The target is a STAS domain-containing protein from Gammaproteobacteria: MPESSATVQQGPDGRLEIHGELSFASVPALWRECRTQCAAGTDIDIDLKQVQRSDSAGLALLVEWLREAQRNEAKLRFFNIPAQMLEMARASGLDQILPLHRD

The starting design is a 66-residue minibinder: RRRIVDRYARVWEFEDADGEPVHIVYLEVEADDGRDIVLIFAVPADEDVDEPIRKALQIINNAVNQ

The two are predicted to dock like this:
Amino acid sequence: MPESSATVQQGPDGRLEIHGELSFASVPALWRECRTQCAAGTDIDIDLKQVQRSDSAGLALLVEWLREAQRNEAKLRFFNIPAQMLEMARASGLDQILPLHRD
Amino acid sequence: RRRIVDRYARVWEFEDADGEPVHIVYLEVEADDGRDIVLIFAVPADEDVDEPIRKALQIINNAVNQ
């Protein structure tokens, strides 16, 4: 069983749900899958409630996603960031940059 | 003992919640034991990123030797 795995699923409310662990090992494959599920130029809502663990590679994923959305003039929102991931974002100064929302 | 054998940085331009320009630094480091270590952090755009990057590399170097 892989120690670092992450998946993306379509949620019932149209959000993309991220599941699993975000790490250097899991993020590249996850990003490729996320890109196949996002229509170019459309607004994207991402739900992070099911992320079990993340390191800085997970934060880098969120920033890269935001960069691409801005380049495509699409609005991006991240919902329900887990507390540990939020703490890392705050320590890195990213909480003021990432479009973080709660339900 | 252990040391950094490869590194690279990317700097991206963003705005914070108040509309003020910031740079986002992405730093990836490979240690001589094969570990890949990633740091990402924000720097105000009117500040030089070299010092924060130097500090970040120092932190990574200390962590690699622990």

The site is a largely helical, hydrophobic patch formed by target L59, A60, V63, L66, L94 and I97. Around it lie target F24, S56 and A57, the polar E64, R67 and Q70, and S92, G93 and Q96. The binder covers this surface with three strands. Every structure and binding outcome here comes from computation, with nothing tested at the bench. Each design edits the baseline, meaning the best binder so far.

## Design 1: V22I + E28R

On binder strand 2, V22 rests against target I97, and E28 against target F24. The modelled interaction gets much weaker. I22 meets target Q96 instead of I97, while R28 stays on F24. Either the shifted packing or the charge reversal could be responsible.

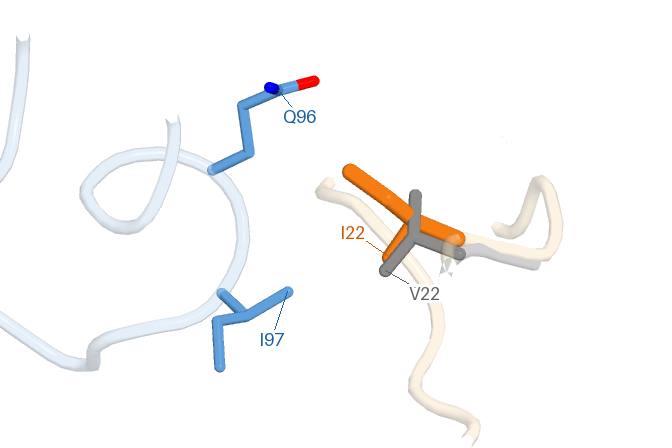
V22I beside target Q96 and I97, with the old side chain gray, the new one orange and target residues blue. Each close-up shows one of several predicted models, with close polar atoms joined by dashes; the discussion ignores those that don't recur across predictions.

## Design 2: F14R + L39R

F14, on binder strand 1, spans target V63, L66, R67, Q70 and I97; L39, on strand 3, grazes target S56. With two arginines, the modelled interaction is far weaker, and no reliable pose emerges. A positive charge among hydrophobic residues and beside target R67 is plausibly costly, though L39R may contribute.

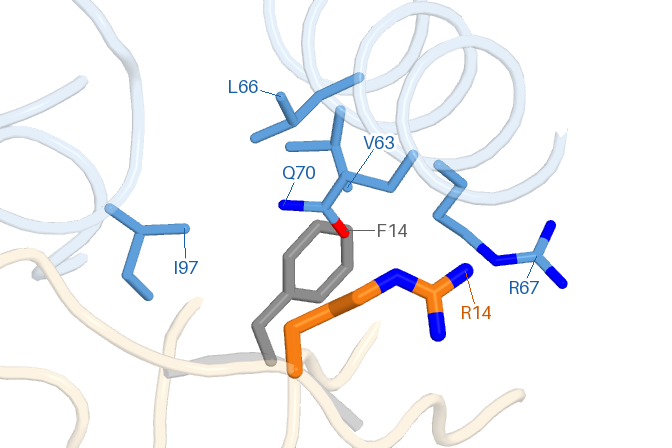
F14R, overlaid on the baseline pose, with target V63, L66, R67, Q70 and I97.

## Design 3: F14Y + F41H

Binder F14 lies against the target helix bearing V63, and F41, on strand 3, touches target S92. The pair greatly weakens the modelled interaction and leaves the binder's placement uncertain. Both rings become more polar, which may make them harder to bury.

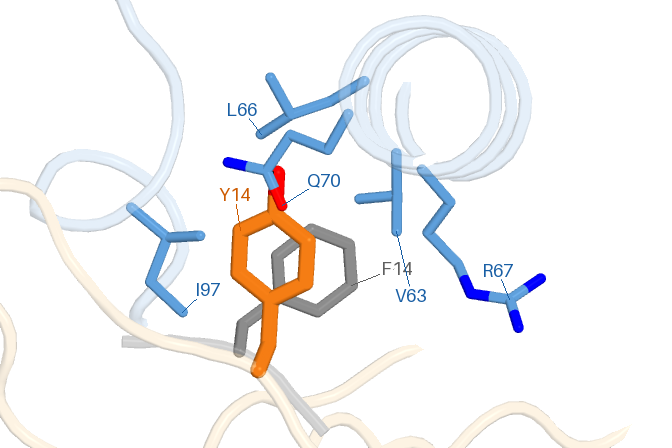
F14Y among target V63, L66, R67, Q70 and I97.

## Design 4: F14Q + D16H

These strand 1 edits replace the broadly packed F14 and also D16, which only brushes target Q96 and I97. The modelled interaction is about unchanged, so the baseline stays. Q14 hydrogen-bonds to target Q70, while H16 lies against target Q96 and I97 and hydrogen-bonds to the Q96 backbone. Binder R10 gains a salt bridge to target E64 but also nears the like-charged R67. The new contacts may offset the lost aromatic packing.

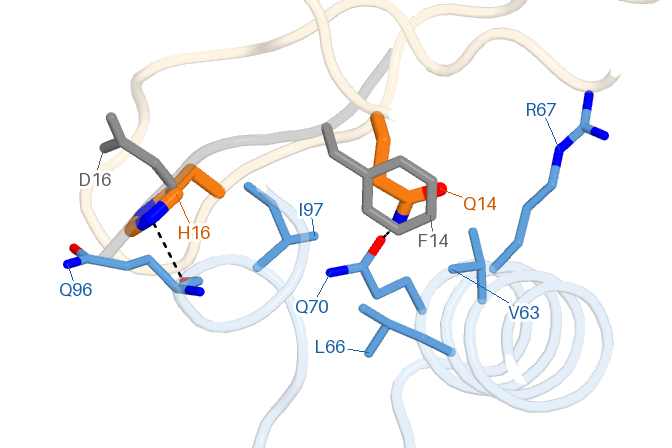
F14Q + D16H with target V63, R67, Q70, Q96 and I97.

## Design 5: E28D + I40E

Binder E28 touches target F24. I40, on strand 3, nestles among target L59, A60, V63 and L94 and makes a backbone hydrogen bond to S92. A far weaker modelled interaction results, without a dependable pose. Burying a carboxylate in that hydrophobic cluster is the likeliest cause, although the edits are not separated.

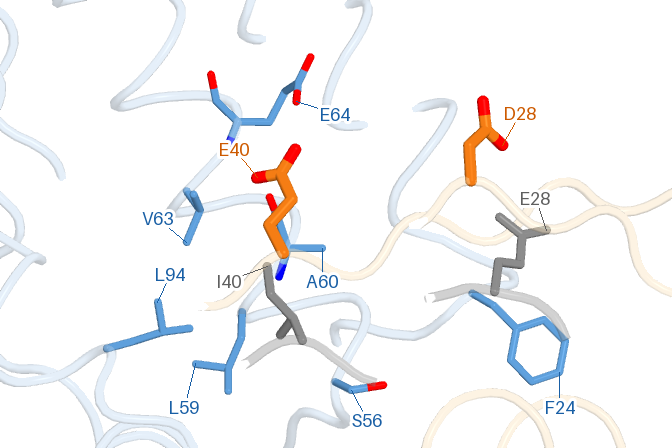
E28D + I40E with target F24, L59, A60, V63 and L94.

## Design 6: W12E + E28F

W12, on binder strand 1, covers target V63 and R67, while E28 sits against target F24. Here the modelled interaction gets weaker. E12 forms a salt bridge with target R67 but loses V63, and F28 finds no lasting contact. The charge pair apparently cannot make up for the packing lost across both edits.

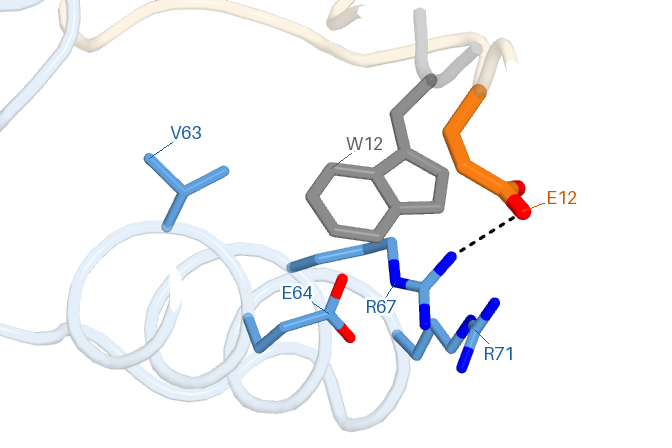
W12E near target V63, E64, R67 and R71.

## Design 7: W12T + A42L

Binder W12 again gives up its place on target V63 and R67. A42, on strand 3, sits against target G93 and shares a backbone hydrogen bond with S92. The modelled interaction weakens sharply, and the binder cannot be placed with confidence. Threonine covers less surface than tryptophan, and leucine may crowd the paired backbones.

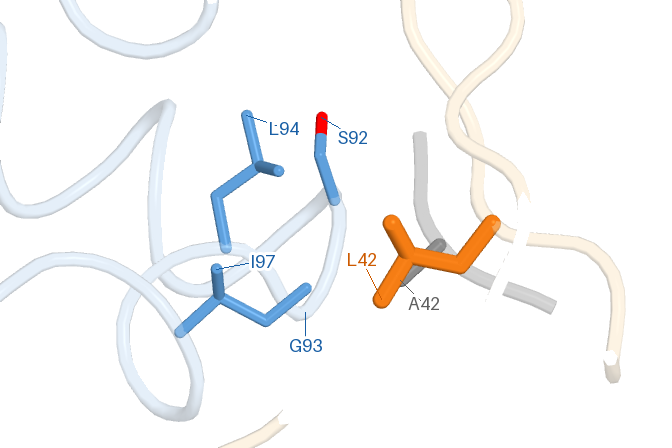
A42L beside target S92, G93, L94 and I97.

## Design 8: F14L + E28L

Leucines replace binder F14, which reaches from target V63 to I97, and E28, the neighbor of target F24. This yields a weaker modelled interaction. L14 keeps only target R67, and L28 hardly reaches F24. Hydrophobicity without the matching shape seems insufficient.

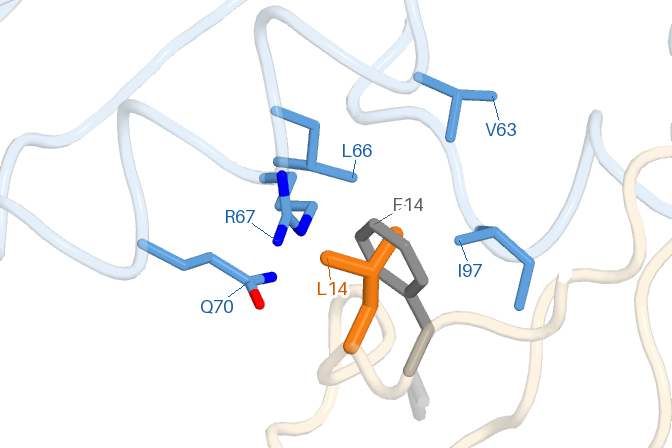
F14L with target V63, L66, R67, Q70 and I97.

## Design 9: V38Y + L39T

On binder strand 3, V38 fits against target F24, S56 and A57, with a backbone hydrogen bond to S56, which binder L39 just skims. The modelled interaction becomes much weaker, with no trustworthy pose. Tyrosine may be too large for the valine's niche, but L39T could share the blame.

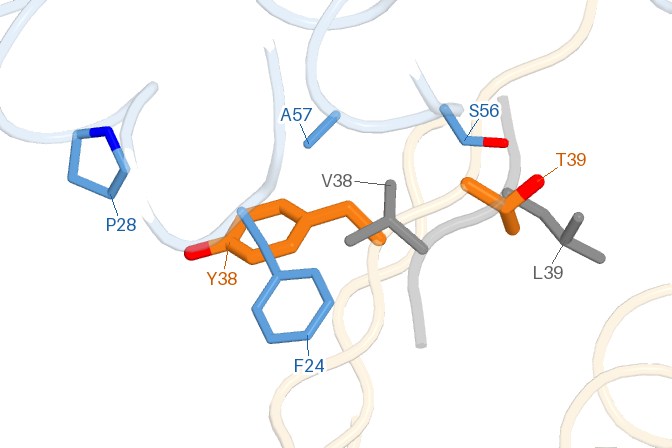
V38Y + L39T near target F24, P28, S56 and A57.

## Design 10: D16T

Binder D16 makes only glancing contact with target Q96 and I97. With threonine there, the modelled interaction gets stronger, and this design becomes the baseline. T16 settles against target Q96, although binder V22 loses target I97. Threonine suits a strand and carries no charge, so it may both steady the backbone and approach the target more easily.

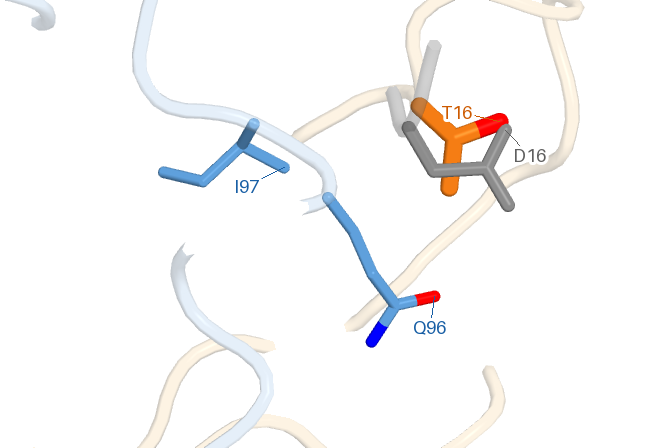
D16T beside target Q96 and I97.

## Design 11: F14Y + A42I

In the new baseline, binder F14 contacts target V63, L66, R67 and I97, and A42 still meets target S92 and G93. The modelled interaction is far weaker, and its geometry unresolved. Tyrosine's hydroxyl is again a suspect, but so is isoleucine's bulk close to the target backbone.

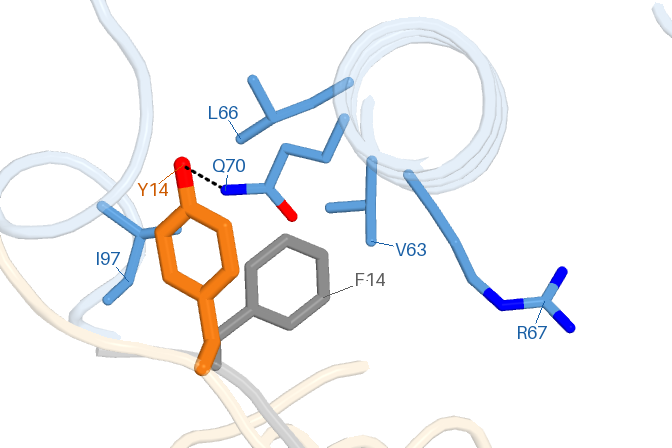
F14Y with target V63, L66, R67, Q70 and I97.

## Design 12: A42T

This time the binder alanine next to target S92 and G93 changes alone. The edit weakens the modelled interaction. T42 keeps alanine's contacts and adds a hydrogen bond to the target S92 backbone, but binder F41 loses its hold on S92. A larger side chain may disturb the local fit, consistent with the leucine and isoleucine designs. An extra hydrogen bond is not automatically a gain.

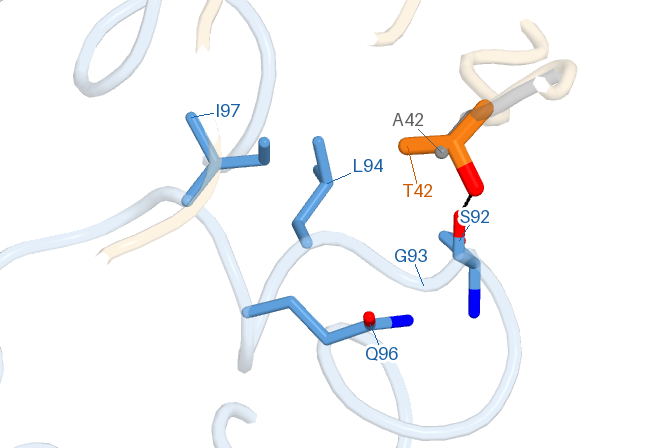
A42T with target S92, G93, L94, Q96 and I97.

## Design 13: R10F + I40A

In this baseline, R10 on binder strand 1 forms a salt bridge with target E64, and I40 fills the space between target L59, A60, V63 and L94. The result is a much weaker modelled interaction with no settled pose. Phenylalanine cannot keep the charge pair, and alanine probably leaves a cavity; either loss could matter.

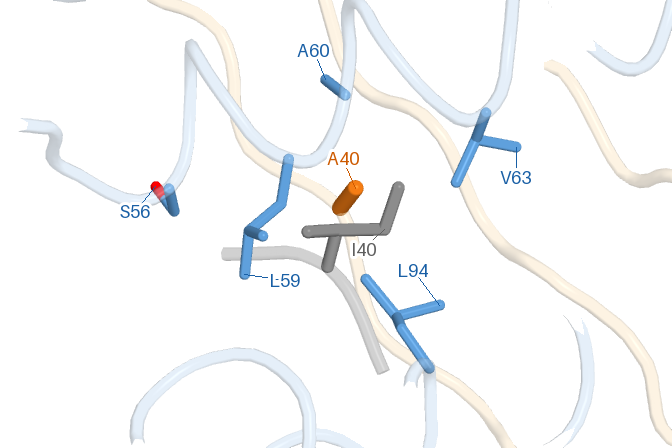
I40A among target S56, L59, A60, V63 and L94.

## Design 14: F14M + I24V

Binder F14 touches target V63, L66, R67 and I97, while binder I24, on strand 2, contacts target L94 and I97. The modelled interaction strengthens, and both edits join D16T in the baseline. M14 holds target V63, L66 and R67, and V24 keeps L94. Both release target I97, which binder V22 regains, and binder V38 loses its hydrogen bond to target S56. Flexible methionine and smaller valine may together let the sheet settle more comfortably.

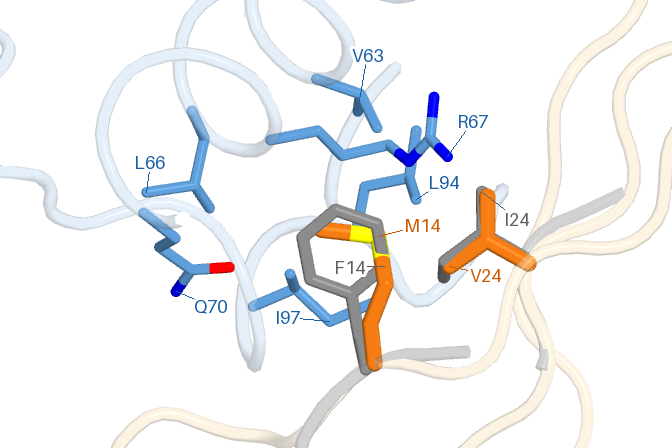
F14M + I24V with target V63, L66, R67, Q70, L94 and I97.

## Design 15: D32S + D36N

Binder D32 sits in a loop without stable target contact, and D36, on strand 3, leans on target F24. The modelled interaction gets stronger, so both edits are carried forward. N36 still touches target F24 and S32 remains free, so the contacts do not explain the gain. Removing negative charge, partly beside an aromatic ring, may help.

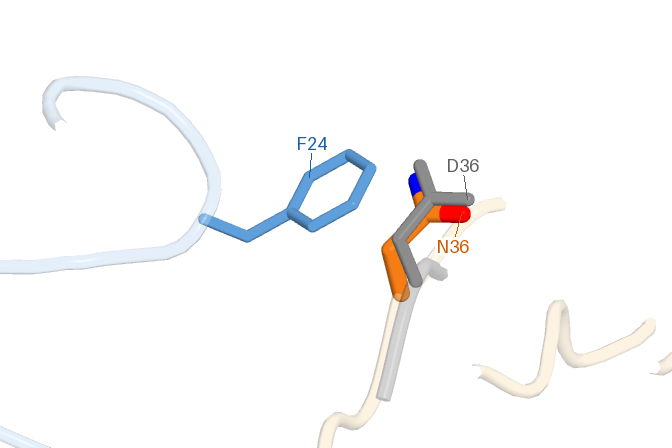
D36N beside target F24.

## Design 16: A17K + N61D

Binder A17, in a loop, shares a backbone hydrogen bond with target Q96; N61, in the binder's helix, has no consistent target partner. The modelled interaction holds roughly level, and neither edit is kept. K17 retains the bond, rests on target Q96 and hydrogen-bonds to the backbone of target D95. Such peripheral contacts may add little, or N61D may offset them.

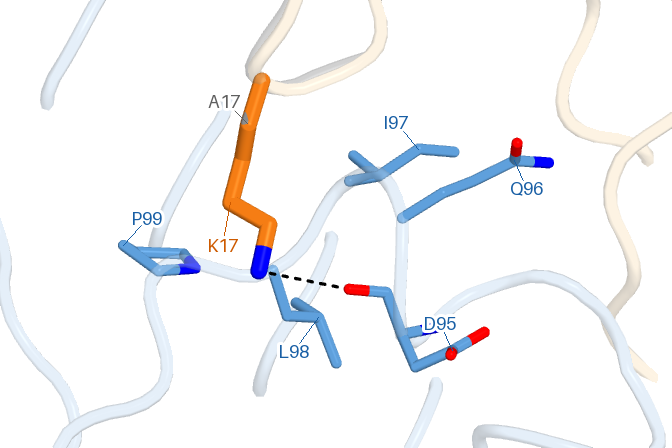
A17K near target D95, Q96, I97, L98 and P99.

## What the predictions favor

The best binder is design 15, carrying F14M + D16T + I24V + D32S + D36N. Its interface is confidently predicted, and its modelled interaction is far stronger than the starting design's.

Its sequence is: RRRIVDRYARVWEMETADGEPVHVVYLEVEASDGRNIVLIFAVPADEDVDEPIRKALQIINNAVNQ

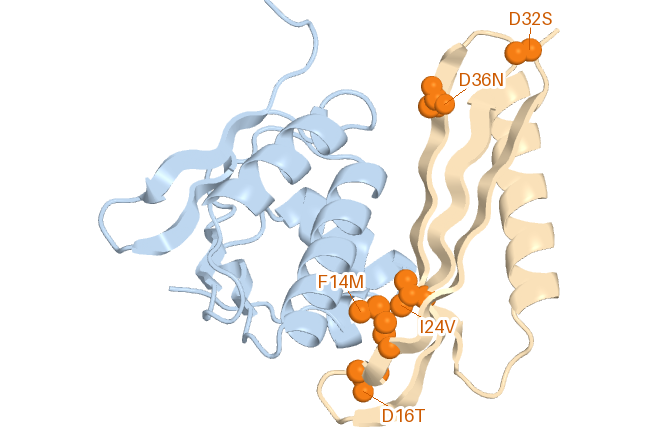
The final complex, with the target pale blue, the binder pale orange and side chains that differ from the start as orange spheres.

The predictions favor a closely fitted hydrophobic center. Binder I40 sits among target L59, A60, V63 and L94, compact V38 fits beside target F24, and small A42 pairs its backbone with target S92, which binder F41 also touches. On strand 2, binder V22, V24 and Y26 cover target I97, L94 and A60, respectively.

Over target V63 and R67, the preferred binder side chains are large and nonpolar: W12, and M14 in combination with V24. At the edges, neutral polar residues fare well, namely T16 against target Q96 and, together with S32, N36 against target F24. Binder E28 is worth keeping, since every design replacing it has a weaker modelled interaction, though always alongside another edit.

The clearest thing to avoid is added bulk at binder position 42. Paired edits also suggest avoiding charge or a cavity at 40, a large ring at 38, small polar residues at 12, and arginine, tyrosine or leucine at 14. On this surface, the predictions favor preserving the fit over simply adding hydrogen bonds or salt bridges.